# Shaping a nanobody against a HigA antidote protein

Our target is a HigA-family addiction module antidote protein from the Telluria group: MRTRLEEIHPGEILLAEFLQPLGLTISQLAQEIEVGQEVLATVVDRREAITADLAQRLGKRFKVSAQFWLNLQAEYDKRMLLGHLLP

And here is the nanobody we start from: QVQLVESGGGLVQAGGSLRLSCAASGFTFSINIMWWYRQAPGKEREWVAAISGISGRTWYADSVKGRFTISRDNAKNTVYLQMNSLKPEDTAVYYCNVMPMDPDVPSGNYWGQGTQVTVSA

Backbone model:
Amino acid sequence: MRTRLEEIHPGEILLAEFLQPLGLTISQLAQEIEVGQEVLATVVDRREAITADLAQRLGKRFKVSAQFWLNLQAEYDKRMLLGHLLP
Amino acid sequence: QVQLVESGGGLVQAGGSLRLSCAASGFTFSINIMWWYRQAPGKEREWVAAISGISGRTWYADSVKGRFTISRDNAKNTVYLQMNSLKPEDTAVYYCNVMPMDPDVPSGNYWGQGTQVTVSA
């Protein structure tokens, strides 16, 4: 059986480096940045990508650059593409 | 002025070990994710390992998992890559990288000049 590759998804970084250290829930963050709770939940669960709009809102809320999130997403996408092409 | 300076590269026989260092300045080291990449001649730069700032979590590319260990020393603003069981395929220039979270640091993707690792058969 193939084991799932360890991947650095932006959602994992959001959870481990921001939400957990701050004691901030997905529900609370969604309310604060005015997005649907499901939008954040799917990103944290590694089911959806961080969009440019979400990167801007996260950057504003946490006082980090939006480009940080976009760079994380781009690296994840690159690795997933390579994994797809090289089973 | 973000600066990243790699060191510790060299020539080593297959099966050997090297420890790379990257001294960092110009951003808040302790909160930032630090990355190691490498680039072999004629190939694209590829990701090797990463370590987060706050939680200290580590990630590795499959090709180095179990052989390489990333670590950091926040008091010295330095990230390390311990490379064991080296193979000729590990021959590359190794780069330290940061994408600073700091709002007062210009956004971007910053690289050191790299350190050469050469693994002979």
């Amino acid at each position: 059986m193939r084991t799932r590759l360890e991947e650095i998804h932006p959602g994992e970084i959001l959870l481990a480096e921001f939400l957990q250290p701050l004691g901030l829930t997905i529900s609370q963050l969604a309310q604060e940045i005015e997005v649907g709770q499901e939008v954040l939940a799917t990103v944290v669960d590694r089911r959806e990508a961080i969009t440019a709009d979400l990167a801007q809102r996260l950057g504003k809320r946490f006082k980090v650059s939006a480009q940080f999130w976009l760079n994380l997403q781009a690296e994840y996408d690159k690795r997933m593409l390579l994994g797809h092409l090289l089973p | 002025q973000v600066q990243l300076v790699e060191s510790g590269g060299g020539l080593v026989q297959a099966g050997g070990s090297l420890r790379l260092s990257c001294a960092a300045s110009g951003f808040t080291f302790s909160i930032n994710i630090m990355w190691w990449y490498r680039q072999a001649p004629g190939k694209e730069r590829e990701w090797v390992a990463a370590i987060s700032g706050i939680s200290g979590r580590t990630w590795y590319a499959d090709s180095v998992k179990g052989r390489f260990t990333i670590s950091r020393d926040n008091a010295k603003n330095t990230v390390y890559l311990q490379m064991n069981s080296l193979k000729p395929e590990d021959t590359a220039v190794y780069y330290c990288n940061v994408m600073p979270m700091d709002p007062d640091v210009p956004s971007g993707n910053y690289w050191g000049q790299g350190t050469q690792v050469t693994v002979s058969a």

Every structure and verdict you will meet is a computed prediction rather than a measurement. Residues are numbered sequentially along each chain, without an antibody numbering scheme.

The site is mostly helical. The target offers hydrophobic side chains, including I8, I13, F18, V64, F68 and L72, alongside acidic E12, E17 and E75. The nanobody's CDR1 lies against target I8, I13 and L72, its CDR2 meets target E12 and E17, and its CDR3 reaches target F18 and the stretch from K63 to N71. Its framework joins in too.

We compare each design with the parent sequence, meaning the best one so far.

## 1. M101F

Given M101F, the design is expected to fall far short of the parent sequence in binding. In CDR3, M101 nestles against target F18, V64 and F68. With phenylalanine, the nanobody cannot be placed reliably. Both residues are hydrophobic, so we might infer that a rigid ring fits less well than a flexible chain.

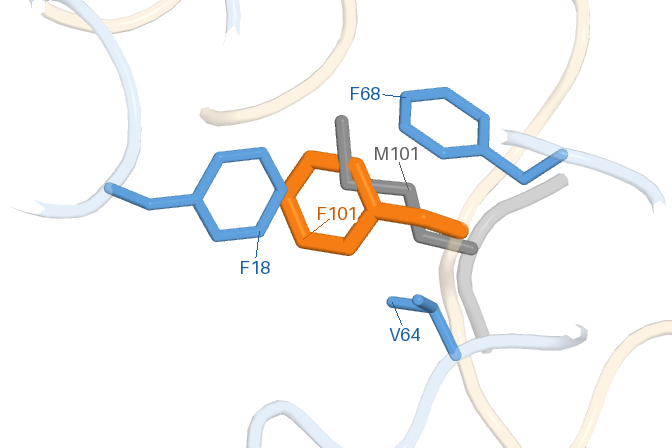
M101F beside target F18, V64 and F68, with the old side chain gray, the new one orange and target residues blue. Here and below, any dashes link polar atoms that lie close in one sampled model; the text goes by what most predictions agree on, which may be fewer bonds.

## 2. P103I

For P103I, the predicted call is better. This CDR3 position trades contact with target K63 for V64 and S65, and binder M101 gains a backbone-to-backbone hydrogen bond with target S65. Removing proline's constraint may let the loop settle, while isoleucine offers a nonpolar partner for the valine. We carry P103I forward.

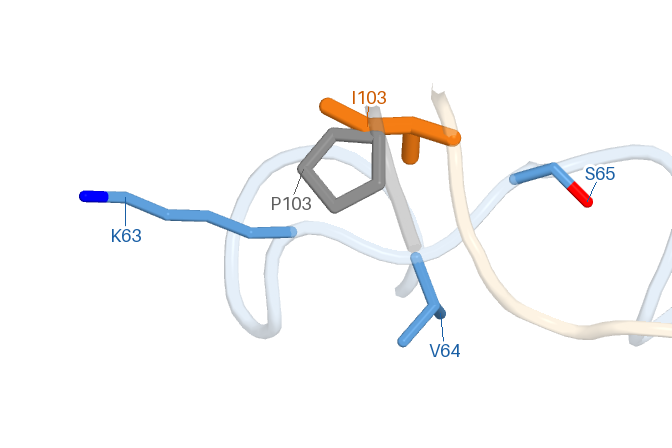
P103I beside target K63, V64 and S65.

## 3. W35M and S55K

Introduced together, W35M and S55K are a large setback for predicted binding. In the parent sequence, W35 of CDR1 covers target I8 and L72, while S55 of CDR2 hydrogen-bonds to target E17 through both backbone and side chain. No convincing complex emerges afterward. Losing either the broad ring or the small hydroxyl could be responsible.

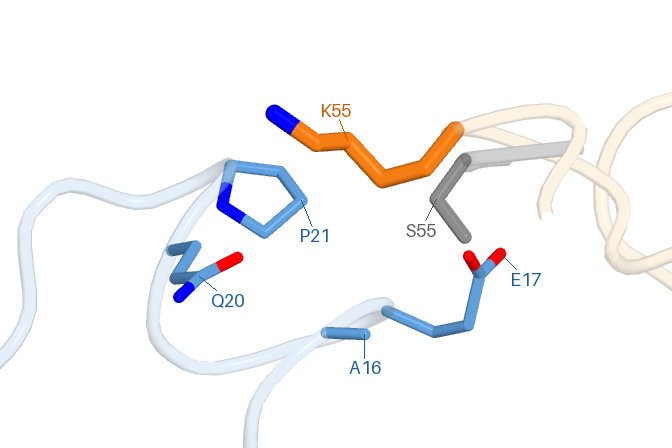
S55K beside target A16, E17, Q20 and P21.

## 4. I103L and G108Y

Given I103L and G108Y, the design is expected to surpass the parent sequence in binding. Leucine keeps the contact with target V64 and exchanges S65 for K63. Further along CDR3, tyrosine only grazes target N71, as glycine did. Binder S107 gains a hydrogen bond to target S65, and binder W35 reaches target R79. We cannot divide the credit, and both mutations go forward.

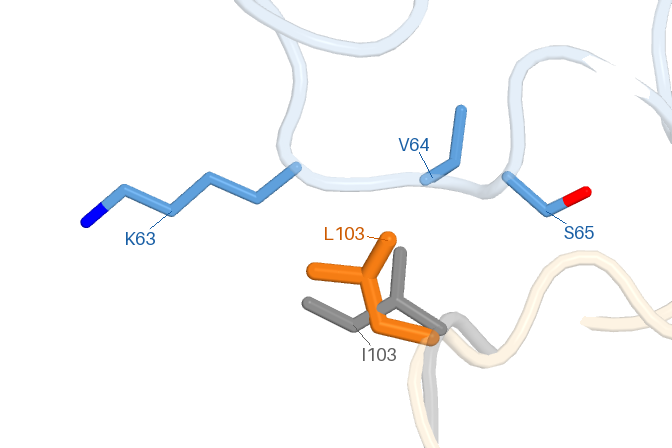
I103L beside target K63, V64 and S65.

## 5. W59N and M101Y

For W59N with M101Y, the computed call is far worse. Beforehand, W59 of CDR2 spreads over target I8, E12 and I13 and hydrogen-bonds to E12. Asparagine offers much less surface, while tyrosine puts a ring where methionine met target F18, V64 and F68. Either could hurt, and we have no dependable structure to inspect.

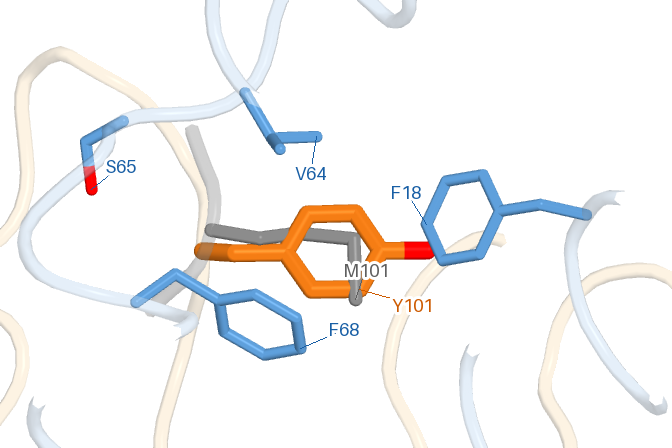
M101Y beside target F18, V64, S65 and F68.

## 6. S107H

Introduced into CDR3, S107H is a major setback for modelled binding. The serine hydrogen-bonds to target S65 and rests against Q67. With histidine, the binding arrangement becomes uncertain. Perhaps there is too little room here for an imidazole ring.

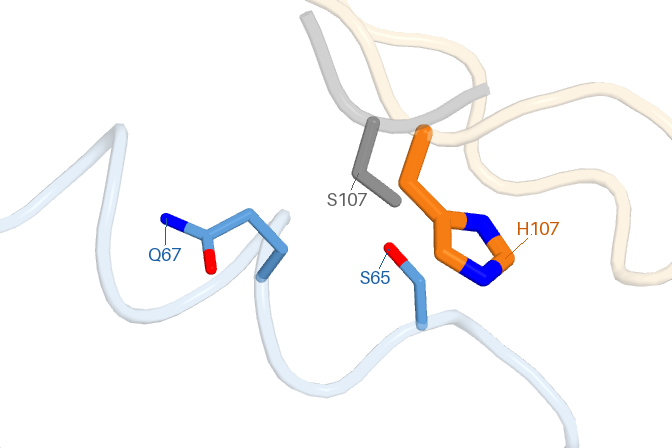
S107H beside target S65 and Q67.

## 7. L103P

Given L103P, we expect weaker binding than with the parent sequence. Leucine sits against target K63 and V64, whereas the restored proline only brushes those residues and S65. Binder Y108 is still present, so this comparison supports a contribution from leucine itself, probably through its reach or its freer backbone.

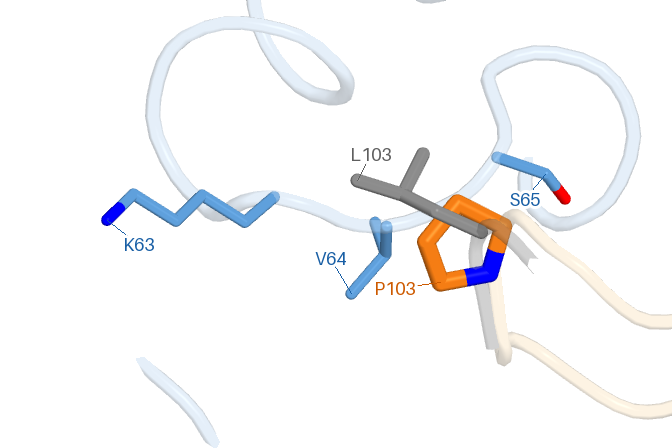
L103P beside target K63, V64 and S65.

## 8. S52R

For S52R, the predicted call is much worse. This CDR2 serine lies against target E17 and hydrogen-bonds to it. You might expect arginine to suit a glutamate, yet no reliable complex results. Binder residues 53 to 55 already wrap around target E17, and a long side chain may crowd them.

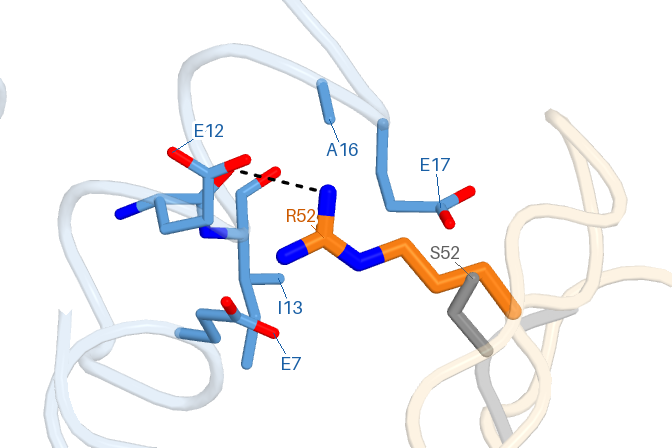
S52R beside target E7, E12, I13, A16 and E17.

## 9. I54R and L103P

Introduced as a pair, I54R and L103P are a setback for predicted binding. In CDR2, arginine keeps the backbone hydrogen bond to target E17 but loses isoleucine's packing against E17 and P21. Binder G53 also loses its hydrogen bond to that glutamate, and proline again only skims target K63 and V64. Since L103P hurts by itself, we cannot say what arginine costs.

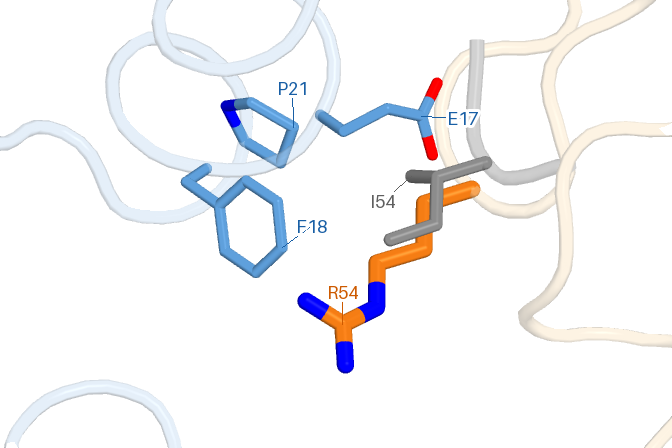
I54R beside target E17, F18 and P21.

## 10. M101I

Given M101I, the design is expected to trail the parent sequence in binding by a wide margin. Yet isoleucine still meets target F18, V64 and F68 and keeps the backbone bond to S65. Elsewhere, binder W35 and I54 lose packing against target R79 and E17, respectively. These contacts do not readily explain so large a drop, though a branched side chain may fit less comfortably.

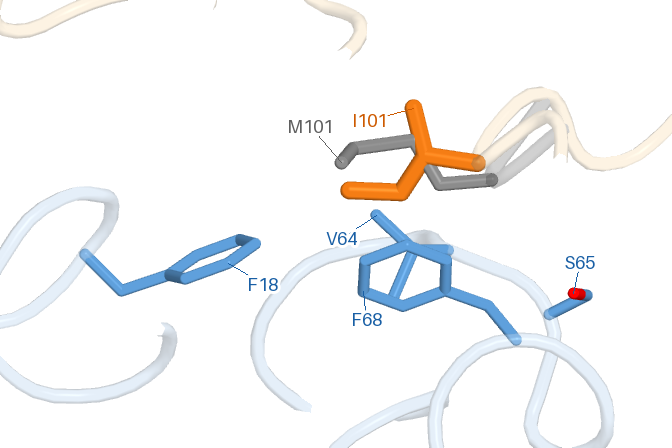
M101I beside target F18, V64, S65 and F68.

## 11. S107A

For S107A, the computed call is about the same, so we keep the parent sequence. Alanine gives up the hydrogen bond to target S65, stays against Q67 and gains a backbone hydrogen bond to target N71. Set beside histidine, this suggests that smallness matters more than the hydroxyl. Notice that binder W35 and I54 lose the same packing as in design 10, here without a net penalty.

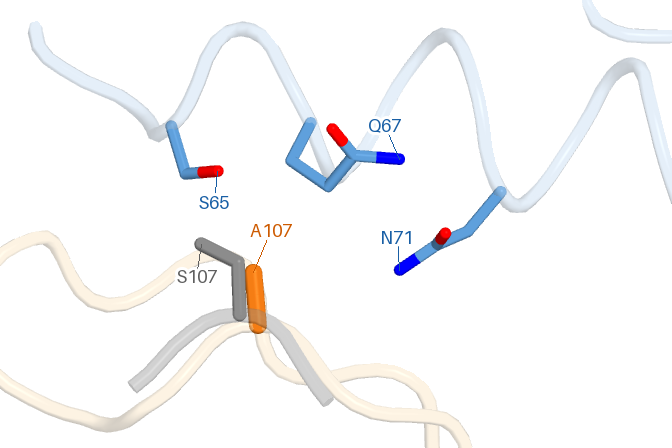
S107A beside target S65, Q67 and N71.

## 12. L103Y

Introduced into this nanobody, L103Y is a severe setback for predicted binding. Tyrosine meets target K63 and V64, just as leucine does, while binder W35 and M99 slip away from target R79 and E75, respectively. The local contacts offer no explanation, although the larger ring may displace the loop.

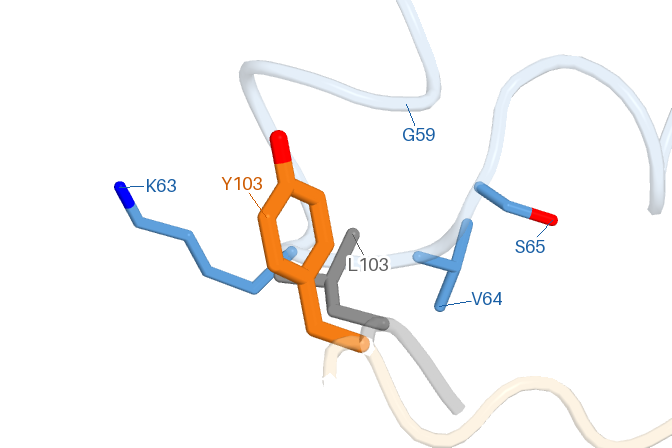
L103Y beside target G59, K63, V64 and S65.

## 13. P100E and M101K

Given P100E and M101K, expected binding falls far below that of the parent sequence. Binder P100 lightly touches target S65 and F68, next to the hydrophobic patch that binder M101 occupies. The new design has no trustworthy placement. Burying charges here is probably costly, but we cannot separate the two mutations.

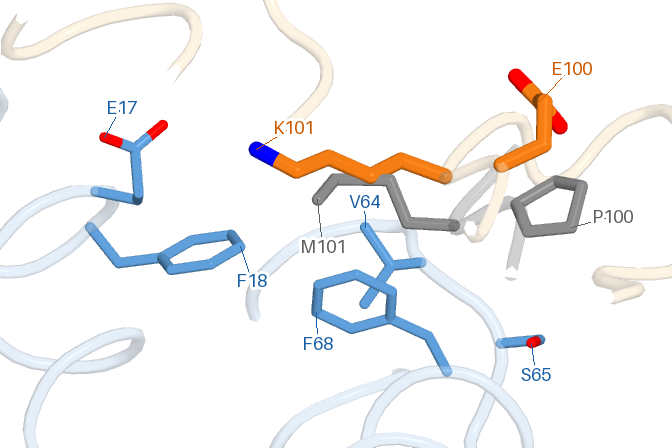
P100E and M101K beside target E17, F18, V64, S65 and F68.

## 14. M101Y

For M101Y alone, the predicted call is far worse. Methionine's fit against target F18, V64 and F68 gives way to an unresolved complex. So tyrosine is damaging even with binder W59 intact, plausibly through its bulk. The effect of W59N in design 5 remains unknown.

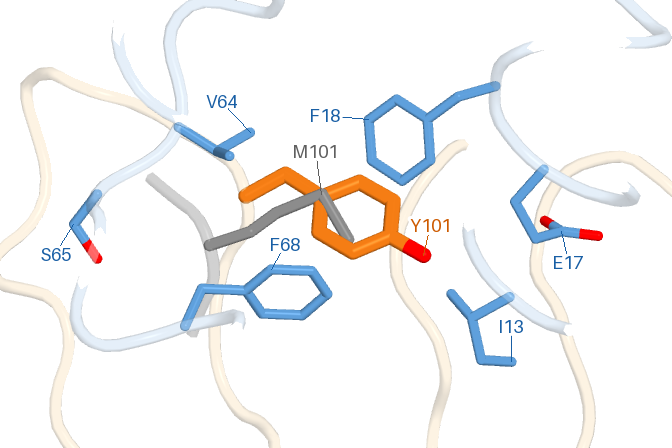
M101Y beside target I13, E17, F18, V64, S65 and F68.

## 15. P100Y

Introduced into CDR3, P100Y is a large setback for modelled binding. Proline makes only glancing contact with target S65 and F68, yet with tyrosine we get no credible arrangement. Proline may hold the loop in shape for its neighbor M101, or tyrosine may simply be too big.

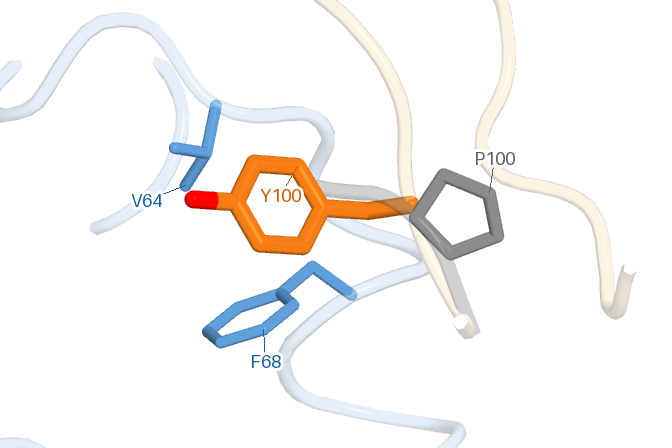
P100Y beside target V64 and F68.

## 16. S52G

Given S52G, the design is expected to bind better than the parent sequence. Glycine gives up serine's hydrogen bond and scarcely reaches target E17, but the surrounding interface adjusts. Binder I33 now meets target E17, binder W59 reaches target A16, and framework Y37 hydrogen-bonds to target R79, while binder W35 and I54 lose some packing. Extra room or flexibility may let CDR2 settle, which would also fit the arginine result. We keep S52G.

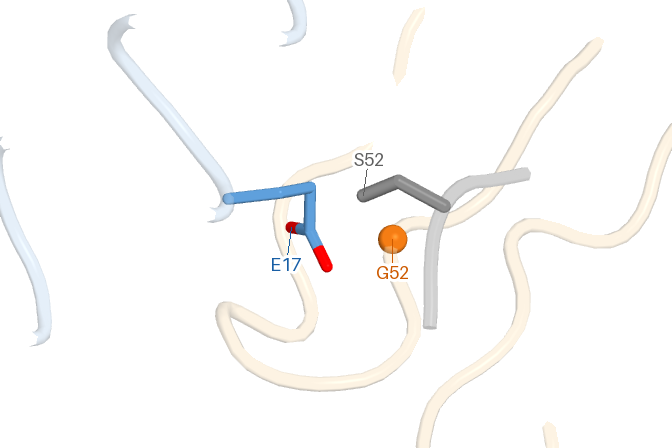
S52G beside target E17.

## 17. M101F

For M101F on this new parent sequence, the computed call is again far worse. This time we can see phenylalanine against target F18, V64 and F68, but the backbone hydrogen bond to target S65 is gone. The ring may push the loop away. That bond cannot be the whole story, though, because isoleucine keeps it and also fares poorly.

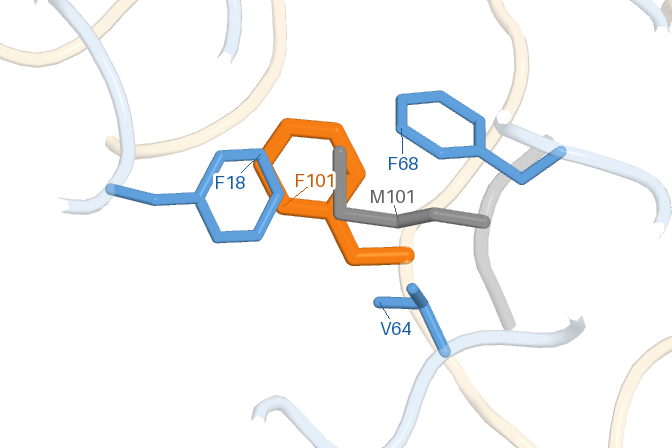
M101F beside target F18, V64 and F68.

## What this target wants from a binder

The best overall is design 16, which differs from the start by S52G, P103L and G108Y. It is predicted to bind far better than the starting nanobody, and its interface is modelled with confidence.

Here is its sequence: QVQLVESGGGLVQAGGSLRLSCAASGFTFSINIMWWYRQAPGKEREWVAAIGGISGRTWYADSVKGRFTISRDNAKNTVYLQMNSLKPEDTAVYYCNVMPMDLDVPSYNYWGQGTQVTVSA

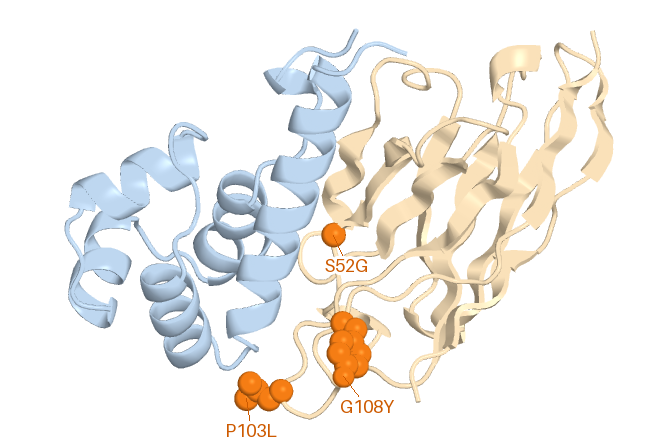
The whole final complex, with the target pale blue, the binder pale orange and side chains that differ from the start as orange spheres.

In CDR3, the predictions favor flexible, unbranched methionine at 101 against target F18, V64 and F68, with proline before it. They favor an aliphatic side chain such as leucine at 103 beside target V64, and a small one, serine or alanine, at 107. The separate value of binder Y108 is untested.

In CDR2, they favor glycine at 52, with the backbone of 53 to 55 and the S55 hydroxyl holding target E17. Binder R57 forms a salt bridge with target E12. Binder I33, W35, W47 and W59 cover the hydrophobic surface around target I8 and I13, and binder Y37 hydrogen-bonds to target E75 and R79, although no single mutation tests these residues.

What the predictions discourage in the binder is a ring or branching at 101, tyrosine at 100 or 103, proline at 103, paired charges at 100 and 101, and bulk at 52 or 107, even when the charge looks complementary.